# Designing a nanobody against a Chitinophagaceae cupin protein

The surface this nanobody covers is a patch of short strands and loops on a cupin domain-containing protein from Chitinophagaceae. The target sequence shown may be one domain of that protein.

Target: MSNFITLDKLKTKDALEGATVSFFQTDYQTVGYTVMKAGAEVPLHQHPQEAIDIVLEGMLQMTIGESTGILIRGMTSFVPSNVPHTAKAITDCKVITILHPQRKI

Starting nanobody: QVQLQESGGGLVQAGGSLRLSCAASGNGFRISSMGWYRQAPGKEREFVAGINRGGNTYYADSVKGRFTISRDNAKNTVYLQMNSLKPEDTAVYYCAVVASRRSNRYPPRLYWGQGTQVTVSS

A model of the two together, with the target as the first chain:
């Protein structure tokens, strides 16, 4: 794997209606790149991986446990392990998600 | 306030089926995402399944292929069809919803039901 990765050149797959995802993995982490159309909503869920979400473009609403926030370019969220969460694209969004430990693909 | 009313829990033999329901009510609320979680005695609460308004679903690996989440948006009700039940599915099952007030500037919040017991005997 190259040490230099262009997110928009990664192979994509449909994640849900209105969103695509692509990934690369290191030894310890999965890095996801999600492109969402306005109105796309990640269903309520949780996972054992903790997650850092970094908004590259657009406006993303996240509910994490009992907190809700709006993230725009450069803003970041931290989702602790096994905390319920959901996300909704208010506008078209591009988001990086860093998951630790690695997620099975 | 949003109120959640779970039903459909009970005692069932391994290999059997149950259908859980959870009706969300609250005048002036808009329900977005809904889901099911469970907690066995002495264990952390774990995710089971979630569904958005558009019907997109997500399942825990341990229940894929056996459980089906669905919703009726007109009734603000979420369902969990549980087939091929195993003793390790024994837990209190909690309904969870994300909701906001239509006339309120406050952000959406996560609301929890009281839980319904599911017991799967060998």
């Amino acid at each position: 794997m190259s040490n230099f990765i262009t997110l928009d050149k990664l192979k994509t797959k449909d994640a849900l209606e209105g969103a695509t995802v692509s990934f690369f993995q290191t030894d310890y982490q999965t890095v996801g790149y999600t492109v969402m159309k306005a109105g796309a909503e990640v269903p309520l869920h949780q996972h054992p991986q903790e997650a850092i979400d970094i908004v590259l473009e657009g406006m993303l609403q996240m509910t994490i446990g009992e907190s809700t926030g709006i993230l725009i370019r450069g803003m970041t969220s931290f989702v602790p392990s096994n905390v319920p969460h959901t996300a909704k694209a208010i506008t078209d969004c591009k988001v990086i998600t860093i998951l630790h430990p690695q997620r099975k693909i | 306030q949003v109120q959640l009313q779970e039903s459909g829990g009970g005692l069932v033999q391994a290999g059997g089926s149950l259908r859980l329901s959870c009706a969300a009510s609250g005048n002036g609320f808009r329900i977005s995402s809904m889901g099911w979680y469970r907690q066995a005695p002495g264990k952390e609460r774990e995710f089971v399944a979630g569904i958005n308004r558009g019907g997109n679903t997500y399942y825990a690996d341990s229940v894929k292929g056996r459980f089906t989440i669905s919703r009726d948006n007109a009734k603000n009700t979420v369902y969990l069809q549980m087939n091929s039940l195993k003793p390790e599915d024994t837990a209190v099952y909690y309904c969870a919803v994300v909701a906001s007030r239509r006339s309120n500037r406050y952000p959406p919040r996560l609301y929890w039901g009281q839980g319904t017991q599911v017991t799967v005997s060998s």

In the starting design, the nanobody's three binding loops (CDR1, CDR2 and CDR3) and part of its framework gather around the target's Glu41 to Gln46 stretch, with CDR3 extending to Gln61, Thr68, Pro84 and Thr86. Numbering is sequential along each chain and follows no antibody scheme. All structures and binding effects described here are computed, not measured.

Every mutation is in the nanobody, and each design is built from the best design so far and compared with it.

## Around the target's Glu41 and Leu44

What does S32T do in CDR1? The design is predicted to bind much more weakly. The nanobody's Ser32 only grazes the target's Glu41, and with threonine the complex cannot be modelled reliably. Threonine keeps the hydroxyl but adds a methyl group, which may find little room here.

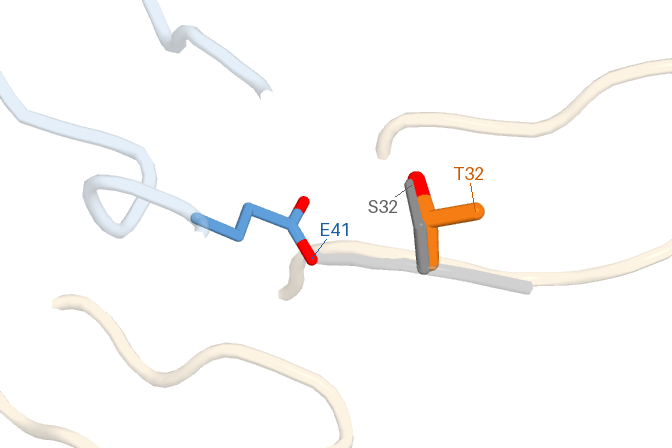
S32T is shown beside the target's Glu41, with the old side chain gray, the new one orange and target residues blue. Dashes in these pictures mark polar contacts in a single prediction; some don't hold up in repeat predictions, and the text doesn't count them.

How does L110P fare in CDR3? It is expected to reduce affinity sharply. The nanobody's Leu110 rests against the target's Leu44 and Pro84, whereas the proline design has no dependable binding mode. Proline has less reach and restricts the backbone, either of which could disturb this hydrophobic contact.

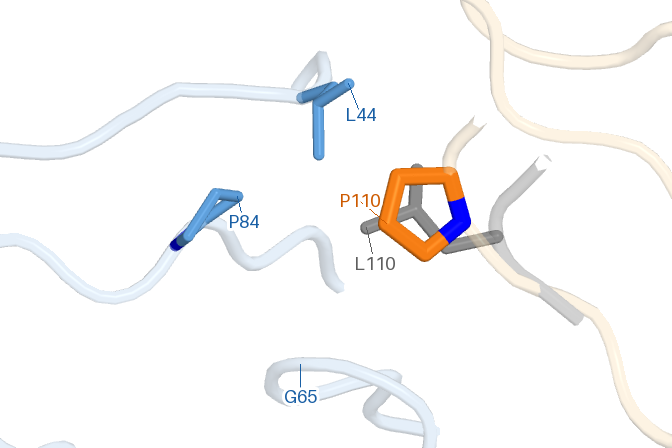
L110P is shown with the target's Leu44, Gly65 and Pro84.

What about S32N in CDR1? This design is a poorer predicted binder. Asparagine, like serine, only brushes the target's Glu41, so the contacts do not explain the decline.

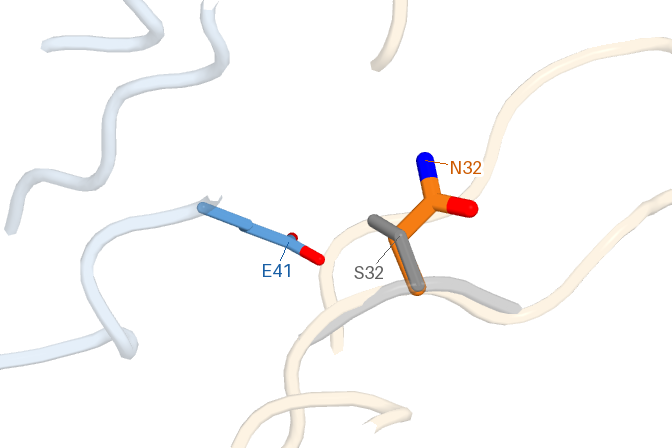
S32N is shown next to the target's Glu41.

What follows from G50A in CDR2? Binding is predicted to diminish greatly. The nanobody's Gly50 lies at the edge of contact with the target's Pro43 and Leu44, and the alanine design finds no convincing placement. Having no side chain may be what lets this position approach so closely.

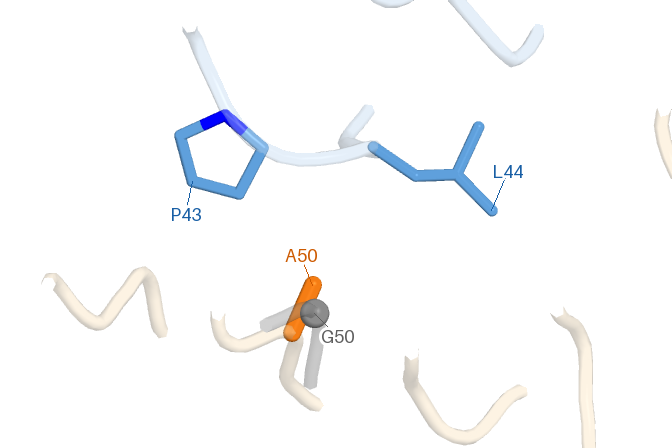
G50A is shown with the target's Pro43 and Leu44.

How do N56S in CDR2 and L110I in CDR3 perform together? The pair is predicted to boost binding. Ser56 lies against the target's Leu16, as asparagine does. Ile110 keeps leucine's contacts with the target's Leu44 and Pro84 and adds Thr63, perhaps because its side chain branches nearer the backbone. The nanobody's Ser32 also gains a hydrogen bond to the target's Glu41. This comparison cannot divide the credit, and both mutations are carried forward.

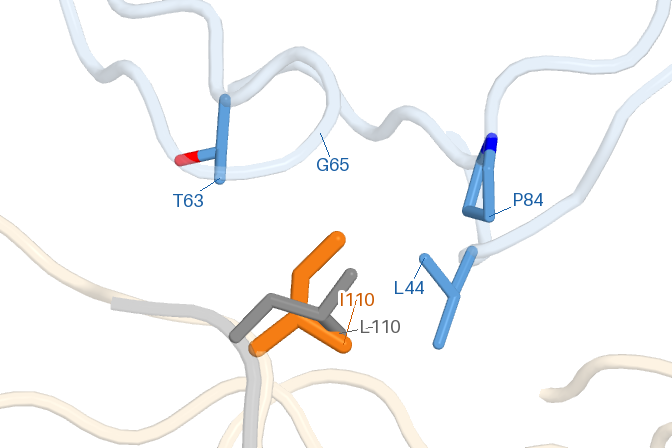
L110I is shown among the target's Leu44, Thr63, Gly65 and Pro84.

What happens with N52F in CDR2? The result is a far poorer predicted binder. The nanobody's Asn52 hydrogen-bonds to the backbone of the target's Glu41 and nestles against Glu41 and Pro43. With phenylalanine, no trustworthy complex emerges. The ring is bulkier and cannot make that bond, which probably accounts for the loss.

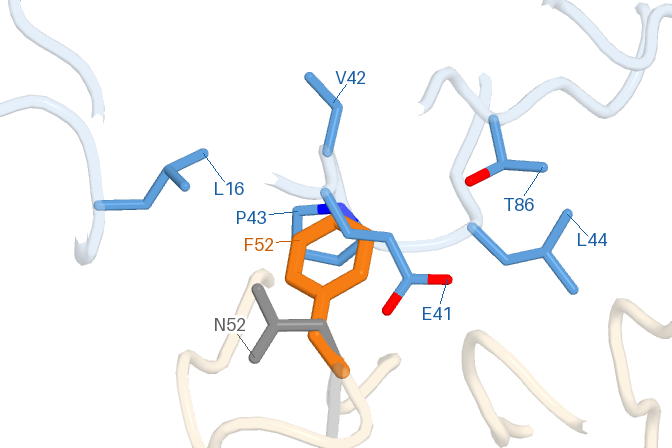
N52F is overlaid on the earlier design's pose, near the target's Leu16, Glu41 to Leu44 and Thr86.

And A96E, at the base of CDR3? It is predicted to bind far more weakly. The nanobody's Ala96 makes only slight contact with the target's Leu44, and the glutamate design has no reliable pose. A larger, charged side chain would plausibly be hard to bury beside a leucine.

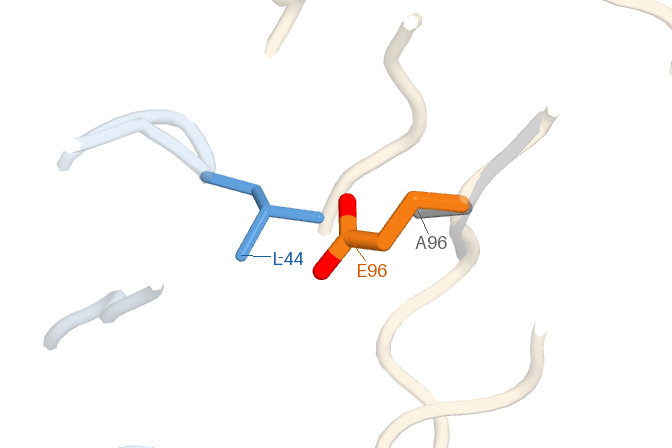
A96E is overlaid on the earlier design's pose, beside the target's Leu44.

## CDR3 and the target's strands

What does P108R change in CDR3? It is expected to enhance affinity. The nanobody's Pro108 sits against the target's Gln61 and Thr68, with a backbone hydrogen bond to Thr68. Arginine retains that bond and the Gln61 contact, and adds a hydrogen bond to Gln61 and a salt bridge to the target's Glu41. Its length and positive charge seem well suited to reaching that acidic side chain. The nanobody's Tyr58 also settles against the target's Pro43, and Arg108 is kept.

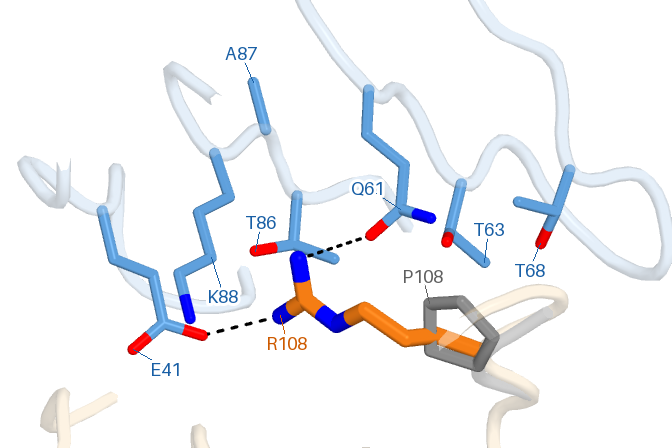
P108R is shown with target residues including Glu41, Gln61, Thr63 and Thr68.

What if I110L restores the original leucine? The design is predicted to bind much more weakly. Leucine still meets the target's Leu44 and Pro84 but misses Thr63, and the nanobody's Tyr58 loses touch with the target's Val42. Because only position 110 changes, this suggests that isoleucine's shape matters in its own right.

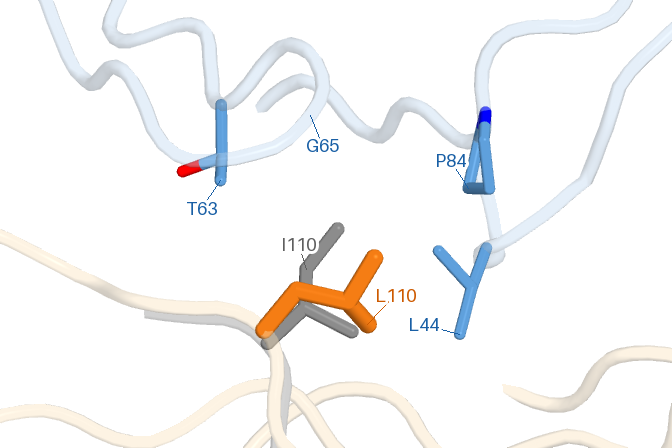
I110L is shown with the target's Leu44, Thr63, Gly65 and Pro84.

How does I110S compare? A large drop in affinity is expected. Isoleucine spans the target's Leu44, Thr63 and Pro84, while the serine design cannot be placed with confidence. A small polar side chain presumably leaves this largely nonpolar patch unfilled.

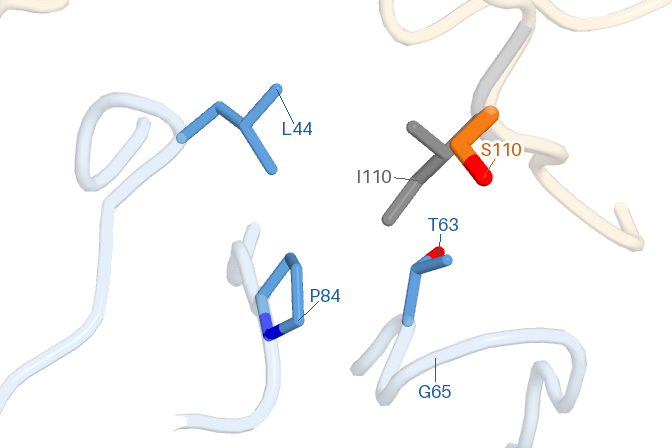
I110S is overlaid on the earlier design's pose, with the target's Leu44, Thr63, Gly65 and Pro84.

## The CDR1 and CDR3 edges

What comes of combining S32L in CDR1 with Y106N in CDR3? The combination is predicted to diminish binding severely. Beforehand, the nanobody's Ser32 hydrogen-bonds to the target's Glu41, and its Tyr106 leans on the target's Gln61 and Ile70. Afterwards, there is no credible model of the complex. Leucine lacks serine's hydroxyl and asparagine lacks tyrosine's broad ring, so either or both could be responsible.

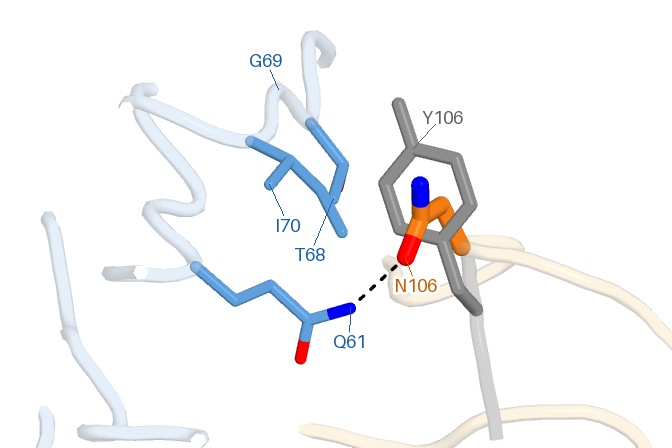
Y106N is shown near the target's Gln61, Thr68, Gly69 and Ile70.

What about F29Y in CDR1 together with R105P in CDR3? This design is a better predicted binder. Neither position touches the target consistently, before or after, and the nanobody's Arg108 loses its backbone hydrogen bond to the target's Thr68. The contacts therefore leave the gain unexplained. Proline might stiffen CDR3, but neither mutation is tested alone, and both are retained.

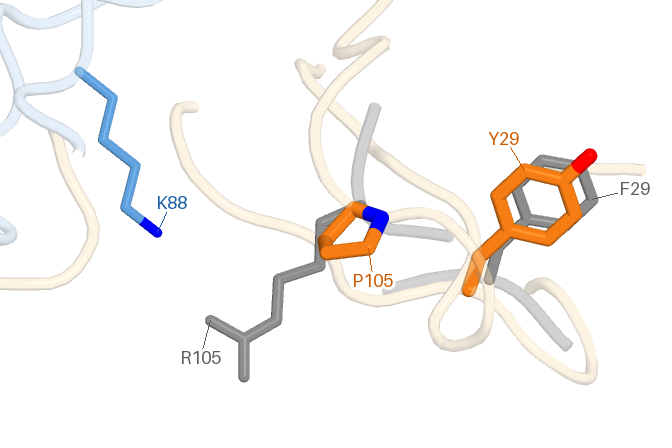
R105P and F29Y are shown with the target's Lys88.

## Along the target's Glu41 to Gln46 stretch

How does G50P behave in CDR2? It is expected to reduce affinity substantially. Where glycine just skims the target's Pro43 and Leu44, proline presses against Pro43, and the nanobody's Arg45 gains a backbone hydrogen bond to the target's Gln46. However, the nanobody's Ser33 loses its backbone bond to the target's Glu41, while Asn52 and Tyr58 lose their packing against the target's Glu41 and Val42, respectively. As with alanine, added bulk appears to disturb a close fit.

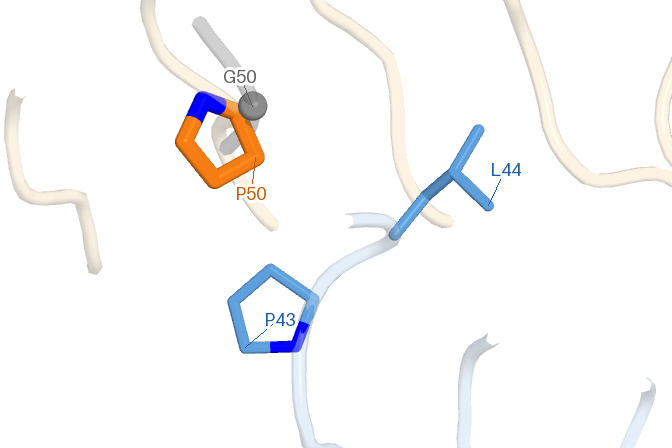
G50P is shown with the target's Pro43 and Leu44.

What do S33Y in CDR1 and N52Y in CDR2 do as a pair? They give a much poorer predicted binder. The nanobody's Ser33 lies against the target's Pro43 and Leu44, bonding through its own backbone to Glu41 and through its hydroxyl to the backbone of Leu44. The neighboring Asn52 bonds to the backbone of the target's Glu41. With two tyrosines, the binding mode becomes uncertain. Crowding is a likely cause, though the two effects cannot be separated.

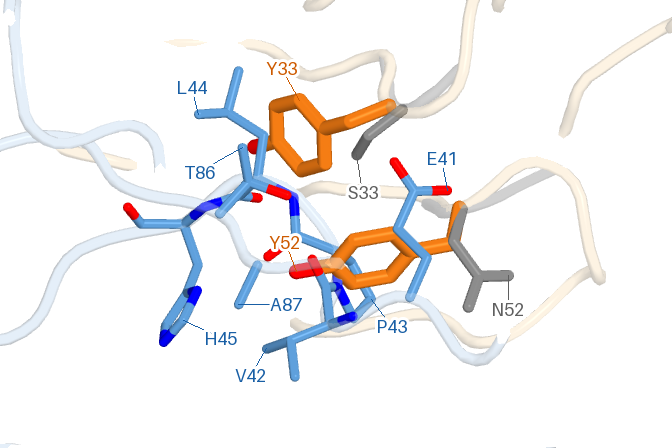
N52Y and S33Y are overlaid on the earlier design's pose, with the target's Glu41 to His45, Thr86 and Ala87.

What is the effect of N52T in CDR2? Much weaker binding is predicted. Asparagine bonds to the backbone of the target's Glu41 and fits against Pro43, but threonine yields no dependable complex. Since both a large ring and a short polar side chain fare badly, the position seems to need the particular reach and geometry of asparagine's amide.

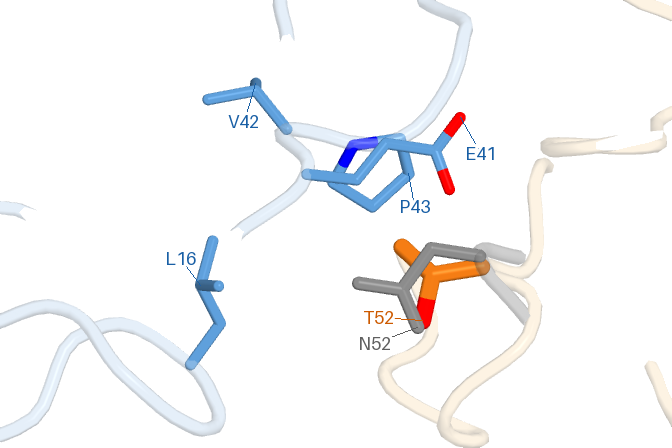
N52T is overlaid on the earlier design's pose, with the target's Leu16, Glu41, Val42 and Pro43.

What does S33G do in CDR1? It is predicted to diminish binding markedly. Glycine keeps the backbone hydrogen bond to the target's Glu41 but gives up serine's bond to Leu44 and its fit against Pro43 and Leu44. The nanobody's Ser32, Tyr58 and Tyr106 also lose their links to the target's Glu41, Val42 and Ile90, respectively. This small side chain apparently helps hold the wider interface in register.

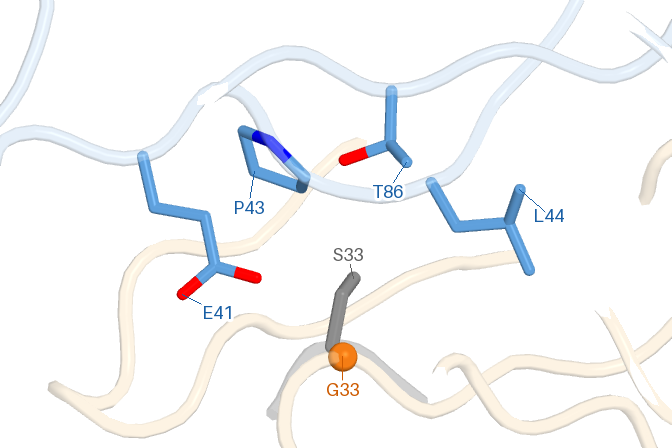
S33G is shown with the target's Glu41, Pro43, Leu44 and Thr86.

## CDR3 beside the target's Gln61 and Thr68

How does R108S fare? The design is predicted to bind more weakly. Serine keeps a hydrogen bond to the target's Gln61 and a backbone bond to Thr63, and adds a backbone bond to Thr68. It lacks arginine's salt bridge to the target's Glu41 and its packing against Gln61 and Lys88. Together with the proline comparison, this points to the value of a long, positive side chain.

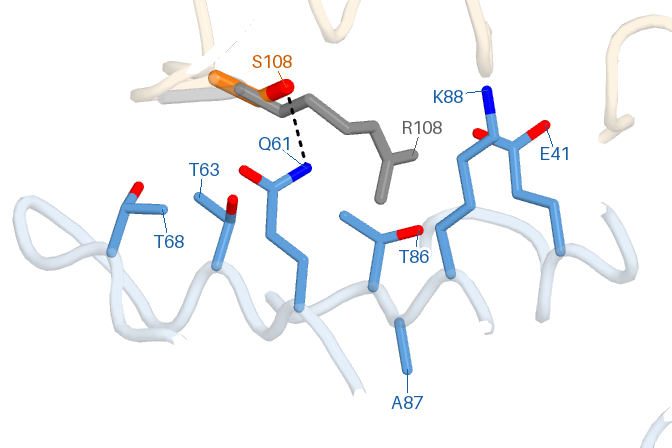
R108S is shown with target residues including Glu41, Gln61, Thr63, Thr68 and Lys88.

What happens with P107A in CDR3? The design is predicted to bind more tightly. Proline and alanine both make only glancing contact with the target's Thr68, but the nanobody's Arg108 regains its backbone hydrogen bond to that residue. Removing the proline ring may let the loop settle against the strand. Ala107 is kept.

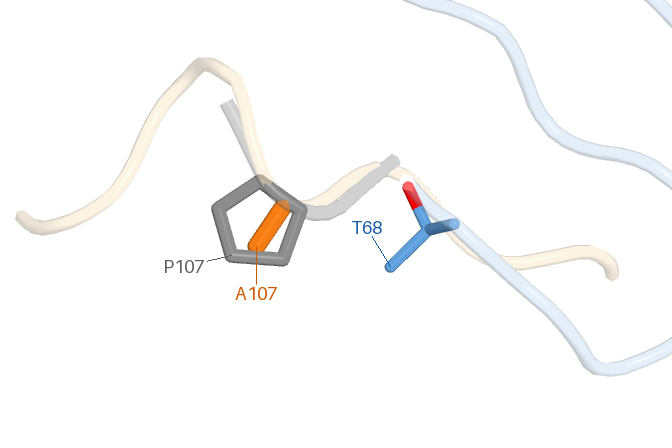
P107A is shown beside the target's Thr68.

## What this target wants from a binder

The best design overall carries F29Y, N56S, R105P, P107A, P108R and L110I. It is predicted to bind far more tightly than the starting nanobody, and its interface is modelled with confidence.

Final nanobody: QVQLQESGGGLVQAGGSLRLSCAASGNGYRISSMGWYRQAPGKEREFVAGINRGGSTYYADSVKGRFTISRDNAKNTVYLQMNSLKPEDTAVYYCAVVASRRSNPYARRIYWGQGTQVTVSS

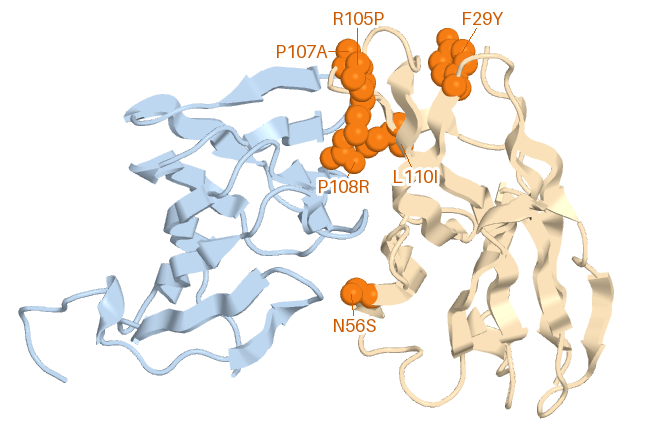
The whole final complex is shown with the target pale blue, the nanobody pale orange and side chains that differ from the start as orange spheres.

The predictions favor compact, precisely placed hydrogen-bonding side chains along the target's Glu41 to Leu44 stretch: the nanobody's Ser32, Ser33 and Asn52. Nearby, they favor keeping its Gly50 and Ala96 small. The nanobody's Tyr37, Phe47, Tyr58, Val98 and Trp112 supply the surrounding packing, although no design tests alternatives to them.

In CDR3, the predictions favor a long, positive Arg108 to reach the target's Glu41 and Gln61, alanine over proline at position 107, and a branched, hydrophobic Ile110 across the target's Leu44, Thr63, Gly65 and Pro84. They argue against added bulk at nanobody positions 32 and 50, removing the side chain at 33, aromatic rings or threonine at 52, glutamate at 96, and shortening the side chain at 108 or 110.